Interviewer: The target is a thermonuclease family protein from Alphaproteobacteria, with this sequence: MRAWALILLLAVAACSGMPRSLSWPVTGVVDGDTLRVRIDTLPGELADVSVRVRGIDTPERGQHANCARERRLAEDALRFTKGALERAKLVEFRNLGWDKYGGRVLADVLLDGRPLSDMLIAAGLARQYFGVGPKPNWCLPGRDEGRA

The starting minibinder is: SEEELNKKVEKFIKEEAPEDLKEDLLKMLRKVVSLQKEKGKSFIEVAHELADKYFRKIQEAKERGEPPDPKVERAFKILSELAIIYIVLAAES

The two are predicted to dock like this:
Amino acid sequence: MRAWALILLLAVAACSGMPRSLSWPVTGVVDGDTLRVRIDTLPGELADVSVRVRGIDTPERGQHANCARERRLAEDALRFTKGALERAKLVEFRNLGWDKYGGRVLADVLLDGRPLSDMLIAAGLARQYFGVGPKPNWCLPGRDEGRA
Amino acid sequence: SEEELNKKVEKFIKEEAPEDLKEDLLKMLRKVVSLQKEKGKSFIEVAHELADKYFRKIQEAKERGEPPDPKVERAFKILSELAIIYIVLAAES
């Protein structure tokens, strides 16, 4: 057992390149575009980190919502993201950034190779947003949503 | 190397950090790097020791029914942000 453990540690060290993507355990969902993860390489008091899904905006929950429609869509987005994460066998994080105003990691989040951002947009629960200009107005139908 | 990563982190803070965080981040980075050299420890090991120290002080004040020392709260916040920057930049290398 000790010899096997030493071989395992040496094999991991010898085979360790910088991974192209990271796989952190998801410990919670804050809202449709924000996850909690555990980054085990950080100290325990700092290891629980929020990850913001890059390139989208989802409706705001609770008192940050501007209307009842936004509040309802926010709960739908939360449930969608929770369900998608529960079904995923592999959750990966790529293209990391520092969200300096939120104390968060920005990342592309991949569920079994599919971007969570794309899944949320296809469900009508996120809109494309790269942090430039005003956020989408969730109290009005989007152009695509309003056509029906 | 970790020395190269520390230089990358310093450059990133100088170039990208908001003005209200920049000097405190640089100061914390210098403290961590100094302790790394003194103790022969990694960034993460030093960050762990500092985080434990700051967190314990914050908890002890709360247990006494007192507000935590604002300097300690600030230091813990700055260390947390520095750790995120470190992880982000380490993933790029």
């Amino acid at each position: 057992m000790r010899a096997w453990a030493l071989i395992l540690l040496l094999a991991v060290a010898a085979c360790s390149g910088m991974p192209r993507s990271l796989s952190w355990p998801v410990t919670g969902v804050v809202d449709g575009d924000t996850l909690r993860v555990r980054i085990d390489t950080l100290p325990g008091e700092l290891a629980d980190v929020s990850v913001r899904v890059r390139g989208i905006d989802t409706p705001e929950r609770g008192q940050h919502a501007n209307c009842a429609r936004e509040r309802r869509l926010a709960e739908d987005a939360l449930r969608f993201t929770k369900g998608a994460l529960e079904r995923a066998k592999l959750v990966e994080f790529r293209n990391l950034g520092w969200d300096k105003y939120g104390g968060r990691v920005l990342a592309d989040v991949l569920l079994d190779g599919r971007p969570l951002s794309d899944m949320l947009i296809a469900a009508g629960l996120a809109r494309q947003y790269f942090g430039v200009g005003p956020k989408p107005n969730w109290c009005l139908p989007g152009r695509d949503e309003g056509r029906a | 190397s970790e020395e190269e990563l520390n230089k990358k982190v310093e450059k990133f803070i100088k170039e990208e950090a908001p003005e209200d965080l920049k000097e405190d981040l640089l100061k914390m980075l210098r403290k961590v790097v100094s302790l790394q050299k003194e103790k022969g420890k990694s960034f993460i090991e030093v960050a762990h020791e500092l985080a434990d120290k700051y967190f314990r002080k914050i908890q002890e004040a709360k247990e006494r029914g007192e507000p935590p020392d604002p300097k300690v709260e600030r230091a813990f916040k700055i260390l947390s942000e520095l750790a995120i920057i470190y992880i982000v930049l380490a993933a790029e290398s």

Designer: Every structure and binding outcome here is a computed prediction, not a measurement.

Interviewer: The binder's Ser80, in helix 4, only grazes the target's Leu46. Would you expect Ser80Ala to destabilise the complex?

Designer: No, it is predicted to stabilise it, and this variant becomes the current lead. Alanine also just brushes Leu46, so contacts don't explain the gain. It may help by favouring the helix and removing a hydroxyl beside a nonpolar side chain.

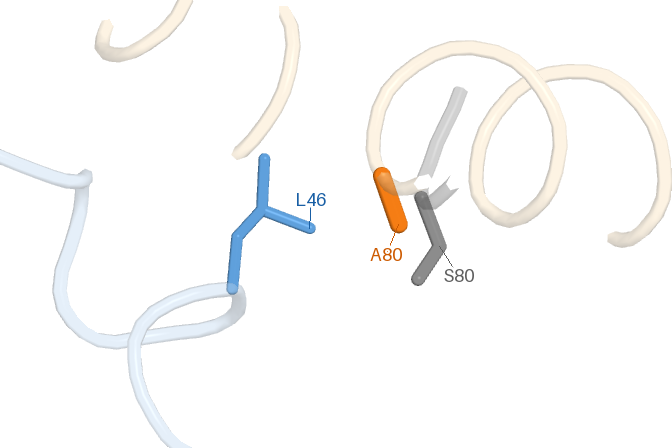
Ser80Ala near the target's Leu46, with the old side chain gray, the new one orange and target residues blue. Each close-up shows one of several predicted models, with close polar atoms joined by dashes; the text goes by what most predictions agree on, which may be fewer bonds.

Interviewer: Binder Ala51, in helix 3, rests against the target's Pro43 and Leu46. Does Ala51Lys outperform the current lead?

Designer: No, it is predicted to underperform. Lysine keeps those contacts and forms a salt bridge with target Glu45, while binder Ile84 reaches target Arg104. But binder Phe76 loses Glu45, so the new charge pair may come at the expense of existing packing.

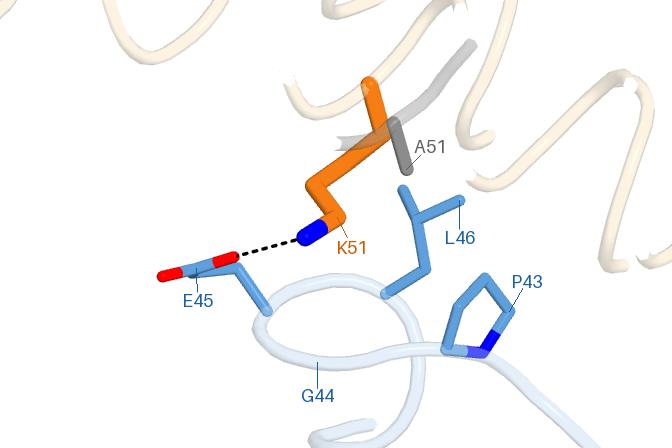
Ala51Lys with target Pro43, Gly44, Glu45 and Leu46.

Interviewer: His48, also in the binder's helix 3, lies against target Pro43. Is His48Asp worth making?

Designer: Probably not here, as binding is predicted to fall. Aspartate still meets Pro43, but the binder's Ala51, Leu79 and Ala91 lose the target's Pro43, Leu46 and Leu96, respectively. That scatter suggests a looser fit across this design.

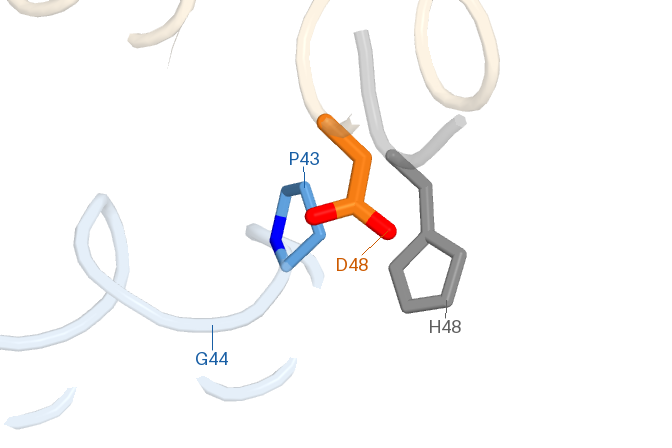
His48Asp with target Pro43 and Gly44.

Interviewer: Arg30, in the binder's helix 2, has no lasting contact with the target. Does Arg30Asp improve binding?

Designer: No, predicted binding is on a par, so Arg30 stays. Aspartate is also out of contact, which probably explains why reversing the charge matters so little. Binder Ile84 picks up target Arg104, with no evident benefit.

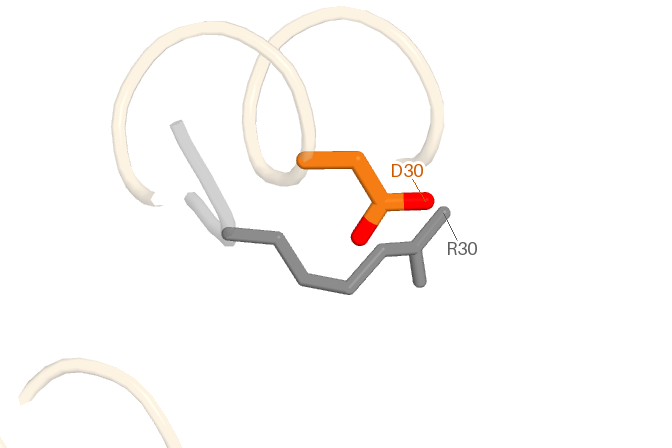
Arg30Asp, with no target residue near enough to draw.

Interviewer: Binder Ile44, in helix 3, skims target Thr41 and Leu42, and Ile87, in helix 4, leans on Leu42. Would Ile44Val with Ile87Val destabilise the complex?

Designer: No, the complex is likely stabilised, and both mutations join the current lead. Val44 settles against Thr41, and Val87 meets the target's Trp24 and Ile39 as well as Leu42. Binder Ala83 gains Leu42, though Ala51 loses target Pro43. Shorter nonpolar side chains may let the helices sit closer, but neither mutation can be credited alone.

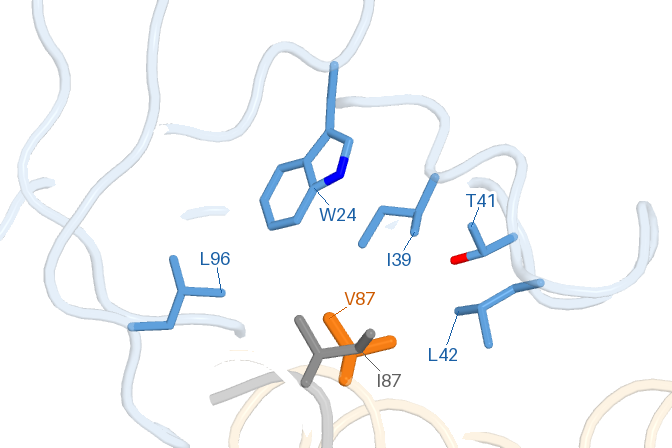
Ile87Val with target Trp24, Ile39, Thr41, Leu42 and Leu96.

Interviewer: Leu25, in the binder's helix 2, presses against target Trp98. Is it correct that Leu25Gln outperforms the current lead?

Designer: Incorrect, it is predicted to do far worse. Glutamine still touches Trp98, but the binder's Ala17 and Leu21 lose the ring, and its Glu81 loses a hydrogen bond to it. A polar amide probably disrupts the hydrophobic pocket around this tryptophan.

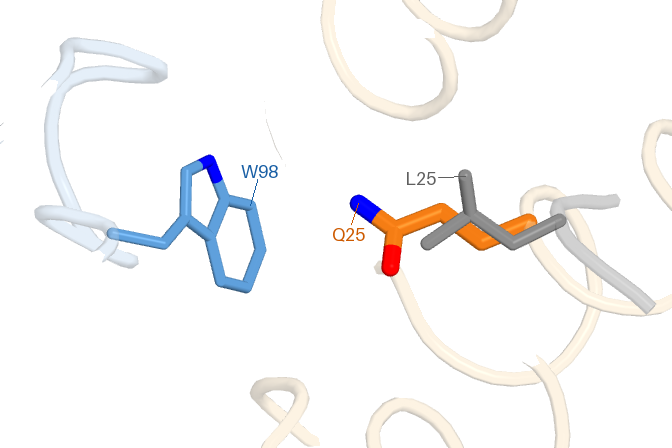
Leu25Gln beside target Trp98.

Interviewer: Binder Ala17, in the loop after helix 1, also touches target Trp98. Is Ala17Tyr worth it?

Designer: Probably not, since a large drop in binding is predicted. The variant has no reliable placement on the target, so its contacts can't be read. A tyrosine ring may take up space that Trp98 needs.

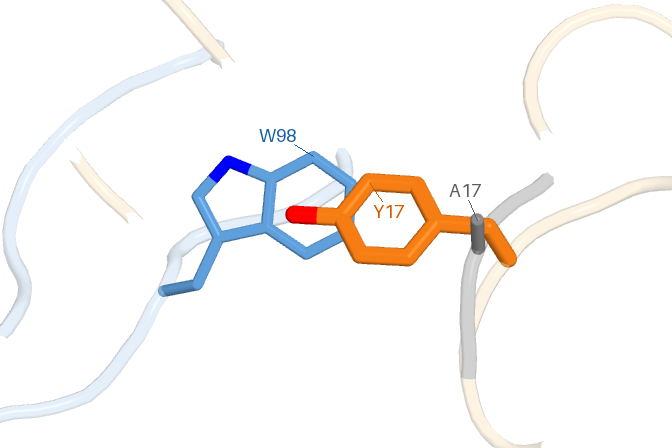
Ala17Tyr beside target Trp98, with the variant laid onto the earlier design's pose.

Interviewer: Leu79, in the binder's helix 4, sits against target Leu46. Does Leu79Val bind better than the current lead?

Designer: No, predicted binding declines sharply. Valine makes no steady contact, and binder Phe76 loses Leu46 too, although Val44 gains target Pro43. Valine seems too short to reach Leu46, and its branching near the backbone is less favourable in a helix.

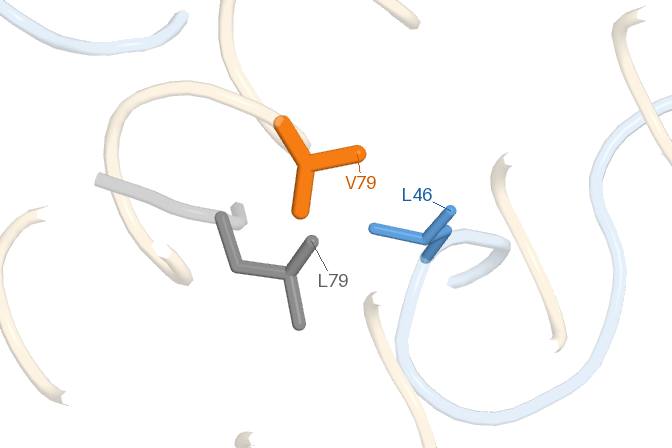
Leu79Val near target Leu46.

Interviewer: In the same binder helix, Phe76 covers target Glu45 and Leu46, while Val87 meets Trp24, Ile39 and Leu42. Would Phe76His with Val87Trp destabilise the complex?

Designer: Yes, it is likely much less stable, and no dependable binding arrangement emerges. Histidine is more polar than phenylalanine, and tryptophan could crowd the space valine fills. Either or both might be responsible.

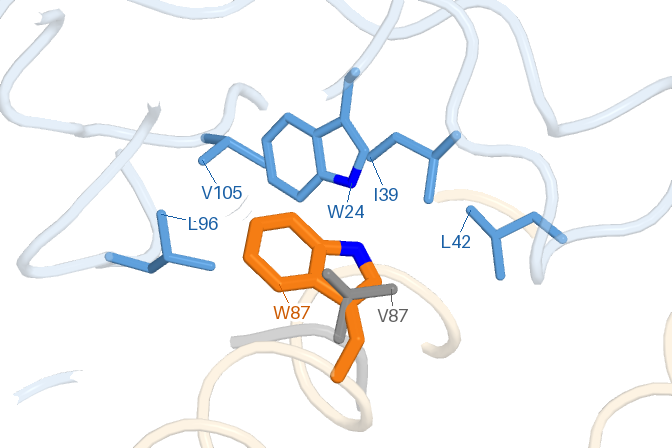
Val87Trp with target Trp24, Ile39, Leu42, Leu96 and Val105, the variant laid onto the earlier design's pose.

Interviewer: Back at binder Ala17, against target Trp98, does Ala17Phe outperform the current lead?

Designer: No, it is predicted to fall far short. Phenylalanine touches Trp98, but the binder shifts. Its Pro18 and Leu21 lose Trp98, and Pro18 also loses target Lys100. Binder Val44 gains target Pro43, and Ile84 gains Ile39 and Val105, without making up for it. With tyrosine also faring badly, bulk is the likely problem.

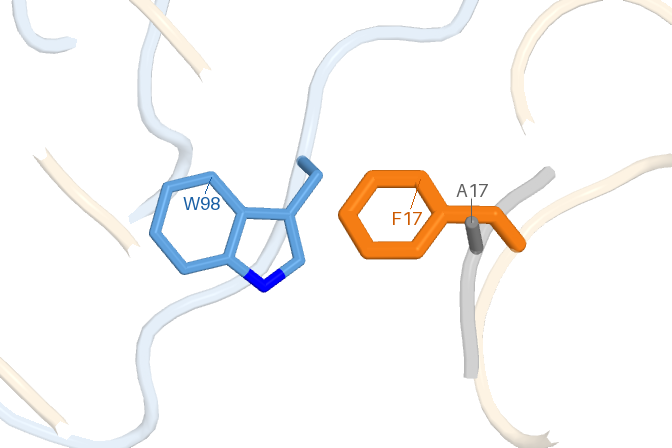
Ala17Phe beside target Trp98, with the old binder laid onto the new pose.

Interviewer: Val88, in the binder's helix 4, contacts target Leu96 and Gly97. Is Val88Leu worth trying?

Designer: Probably not, as weaker binding is predicted. Leucine adds target Trp98 and Val105, and binder Glu81 gains a hydrogen bond to the backbone of target Gly103. However, the binder's Ile84, Val87 and Ala91 lose Trp98, Trp24 and Leu96, respectively. The longer side chain may prop its neighbours away from the target.

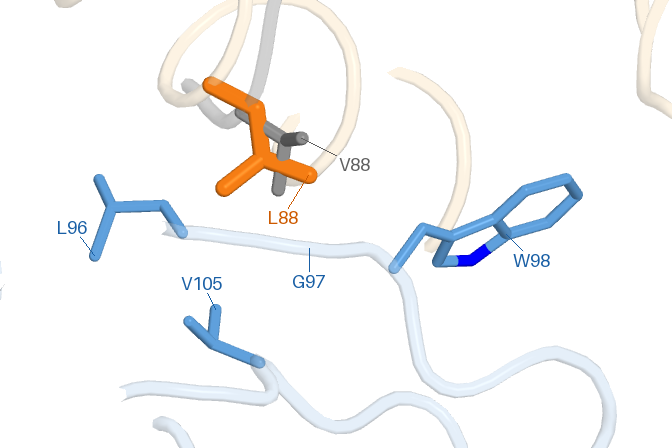
Val88Leu with target Leu96, Gly97, Trp98 and Val105.

Interviewer: Binder Glu81, also in helix 4, lies against target Trp98 and hydrogen-bonds to it. Does Glu81Lys improve binding?

Designer: No, predicted binding drops steeply, and the binder's position becomes uncertain. Lysine cannot accept a hydrogen bond from the tryptophan's ring NH, which is a plausible cause. Its positive charge may also be unwelcome near the target's Lys100 and Arg104.

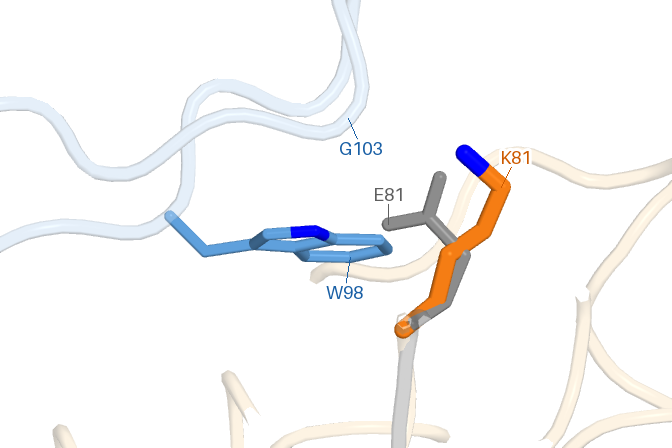
Glu81Lys with target Trp98 and Gly103, the variant laid onto the earlier design's pose.

Interviewer: Binder Val44 touches target Thr41, and Ala91, near the end of helix 4, touches target Leu96. Would you expect Val44Gln with Ala91Arg to destabilise the complex?

Designer: Yes, severely, according to the prediction, which yields no trustworthy docked structure. Both mutations put longer, polar side chains where small nonpolar ones fit. That may obstruct close approach, but their effects can't be separated.

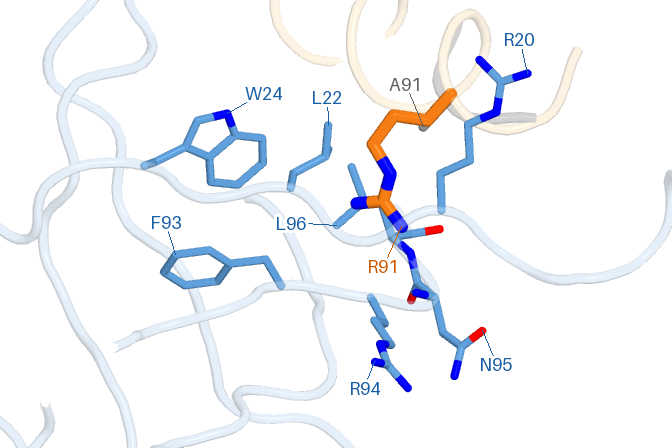
Ala91Arg with target residues including Leu22, Trp24 and Leu96, the variant laid onto the earlier design's pose.

Interviewer: Phe12, in the binder's helix 1, rests on target Trp98. Is it right that Phe12Trp outperforms the current lead?

Designer: No, it is expected to do much worse. The new tryptophan keeps the contact, but binder Ala17 loses Trp98. A larger ring may distort the pocket, though that small change in contacts doesn't fully explain so large a fall.

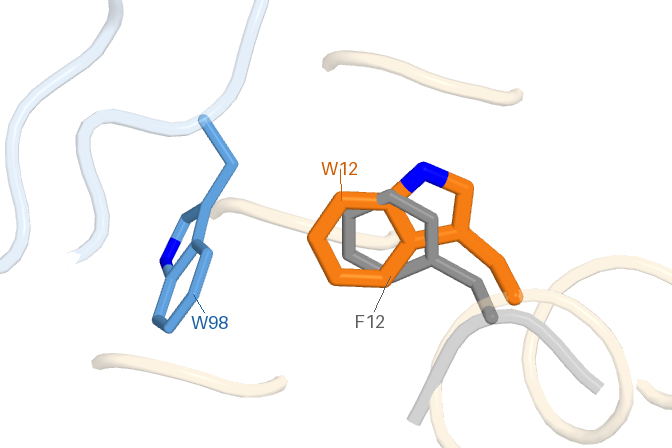
Phe12Trp beside target Trp98.

Interviewer: Returning to binder Leu25 and its contact with target Trp98, is Leu25Lys worth it?

Designer: Probably not, with binding predicted to fall a long way. Lysine has no stable target contact, and the binder moves. Its Pro18 and Leu21 leave Trp98, and Pro18 leaves target Lys100. Instead, binder Val44, Lys77 and Glu81 touch target Pro43, Gly103 and Gly102, respectively. As with glutamine, the pocket seems to need a nonpolar residue here.

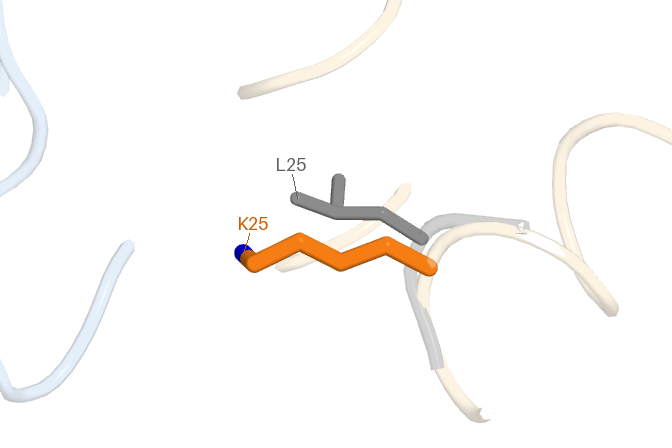
Leu25Lys, with the old binder laid onto the new pose and no target residue near enough to draw.

Interviewer: Binder Ala17 touches target Trp98, and Ala80 grazes target Leu46. Does Ala17Ile with Ala80Leu bind better than the current lead?

Designer: No, predicted binding is far weaker, with no convincing placement on the target. Crowding at position 17 would fit the tyrosine and phenylalanine results, but leucine at 80 could also contribute.

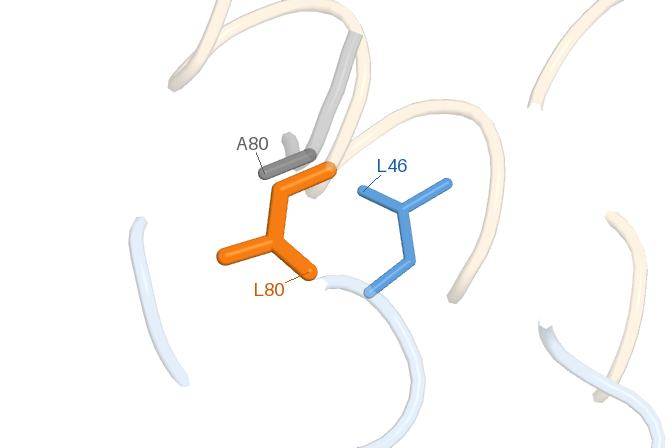
Ala80Leu near target Leu46.

Interviewer: Binder His48 still lies against target Pro43. With Val44 and Val87 now present, would His48Asp destabilise the complex?

Designer: No, this time it is likely stabilised, and the variant becomes the current lead. Aspartate keeps Pro43, binder Val44 gains it, and the earlier losses don't recur. The same mutation hurt before the valines arrived, so its effect appears to depend on how the helices sit. The contacts don't show exactly why.

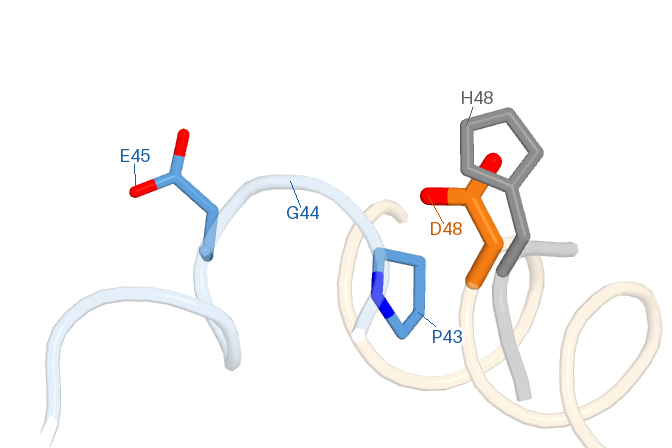
His48Asp with target Pro43, Gly44 and Glu45.

Interviewer: Binder Asp48 now meets target Pro43, and Leu79 meets target Leu46. Does Asp48Gln with Leu79Phe outperform the current lead?

Designer: No, it is predicted to underperform by a wide margin. Both new residues keep those partners, but the binder's Val44, Ala83 and Ile84 lose the target's Pro43, Leu42 and Val49, respectively. Added bulk may push the helices off this region, though neither mutation can be singled out.

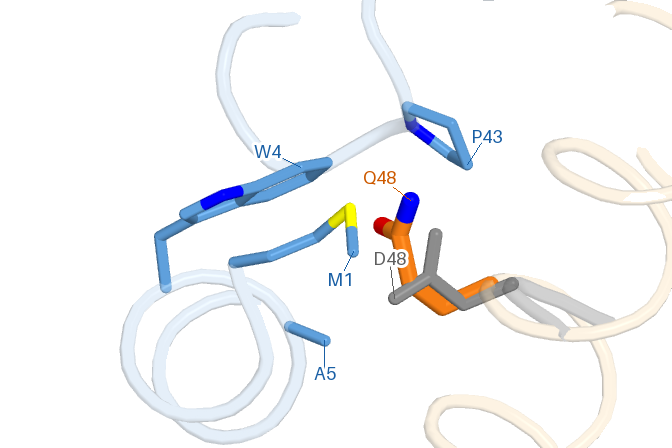
Asp48Gln with target Met1, Trp4, Ala5 and Pro43, the old binder laid onto the new pose.

Interviewer: Which design comes out best overall?

Designer: The one carrying Ile44Val, His48Asp, Ser80Ala and Ile87Val. It is predicted to bind far better than the start, with a confidently modelled interface. Its sequence is: SEEELNKKVEKFIKEEAPEDLKEDLLKMLRKVVSLQKEKGKSFVEVADELADKYFRKIQEAKERGEPPDPKVERAFKILAELAIIYVVLAAES

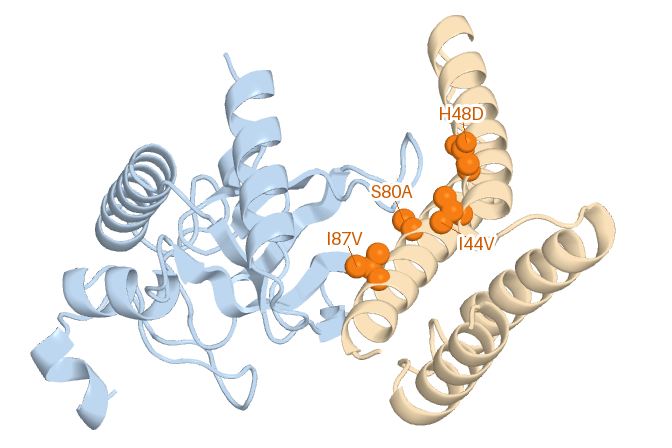
The final complex, with the target pale blue, the binder pale orange and side chains that differ from the start as orange spheres.

Interviewer: What does this target want from a binder?

Designer: The predictions favour a snug, mostly nonpolar pocket for the target's Trp98, built from binder Phe12, Ala17, Pro18, Leu21, Leu25, Ile84 and Ile85, with Glu81 accepting a hydrogen bond. Position 17 does best small, 25 hydrophobic, and 12 as phenylalanine rather than tryptophan.

Along the target's loop from Leu42 to Leu46, they favour binder Phe76 and Leu79 reaching Leu46, with compact residues at 44, 51, 80 and 83. Aspartate at 48 helps only in the design with valines at 44 and 87. Further along helix 4, small nonpolar Val87, Val88 and Ala91 suit the surface formed by target Trp24, Ile39, Leu42, Leu96 and Gly97.

They argue against adding bulk at these close contacts, placing polar groups at 25, shortening Leu79 or reversing the charge at 81. An extra contact, even a salt bridge, brings no predicted benefit in the variants where neighbouring residues lose their hold around it and the side chain has grown.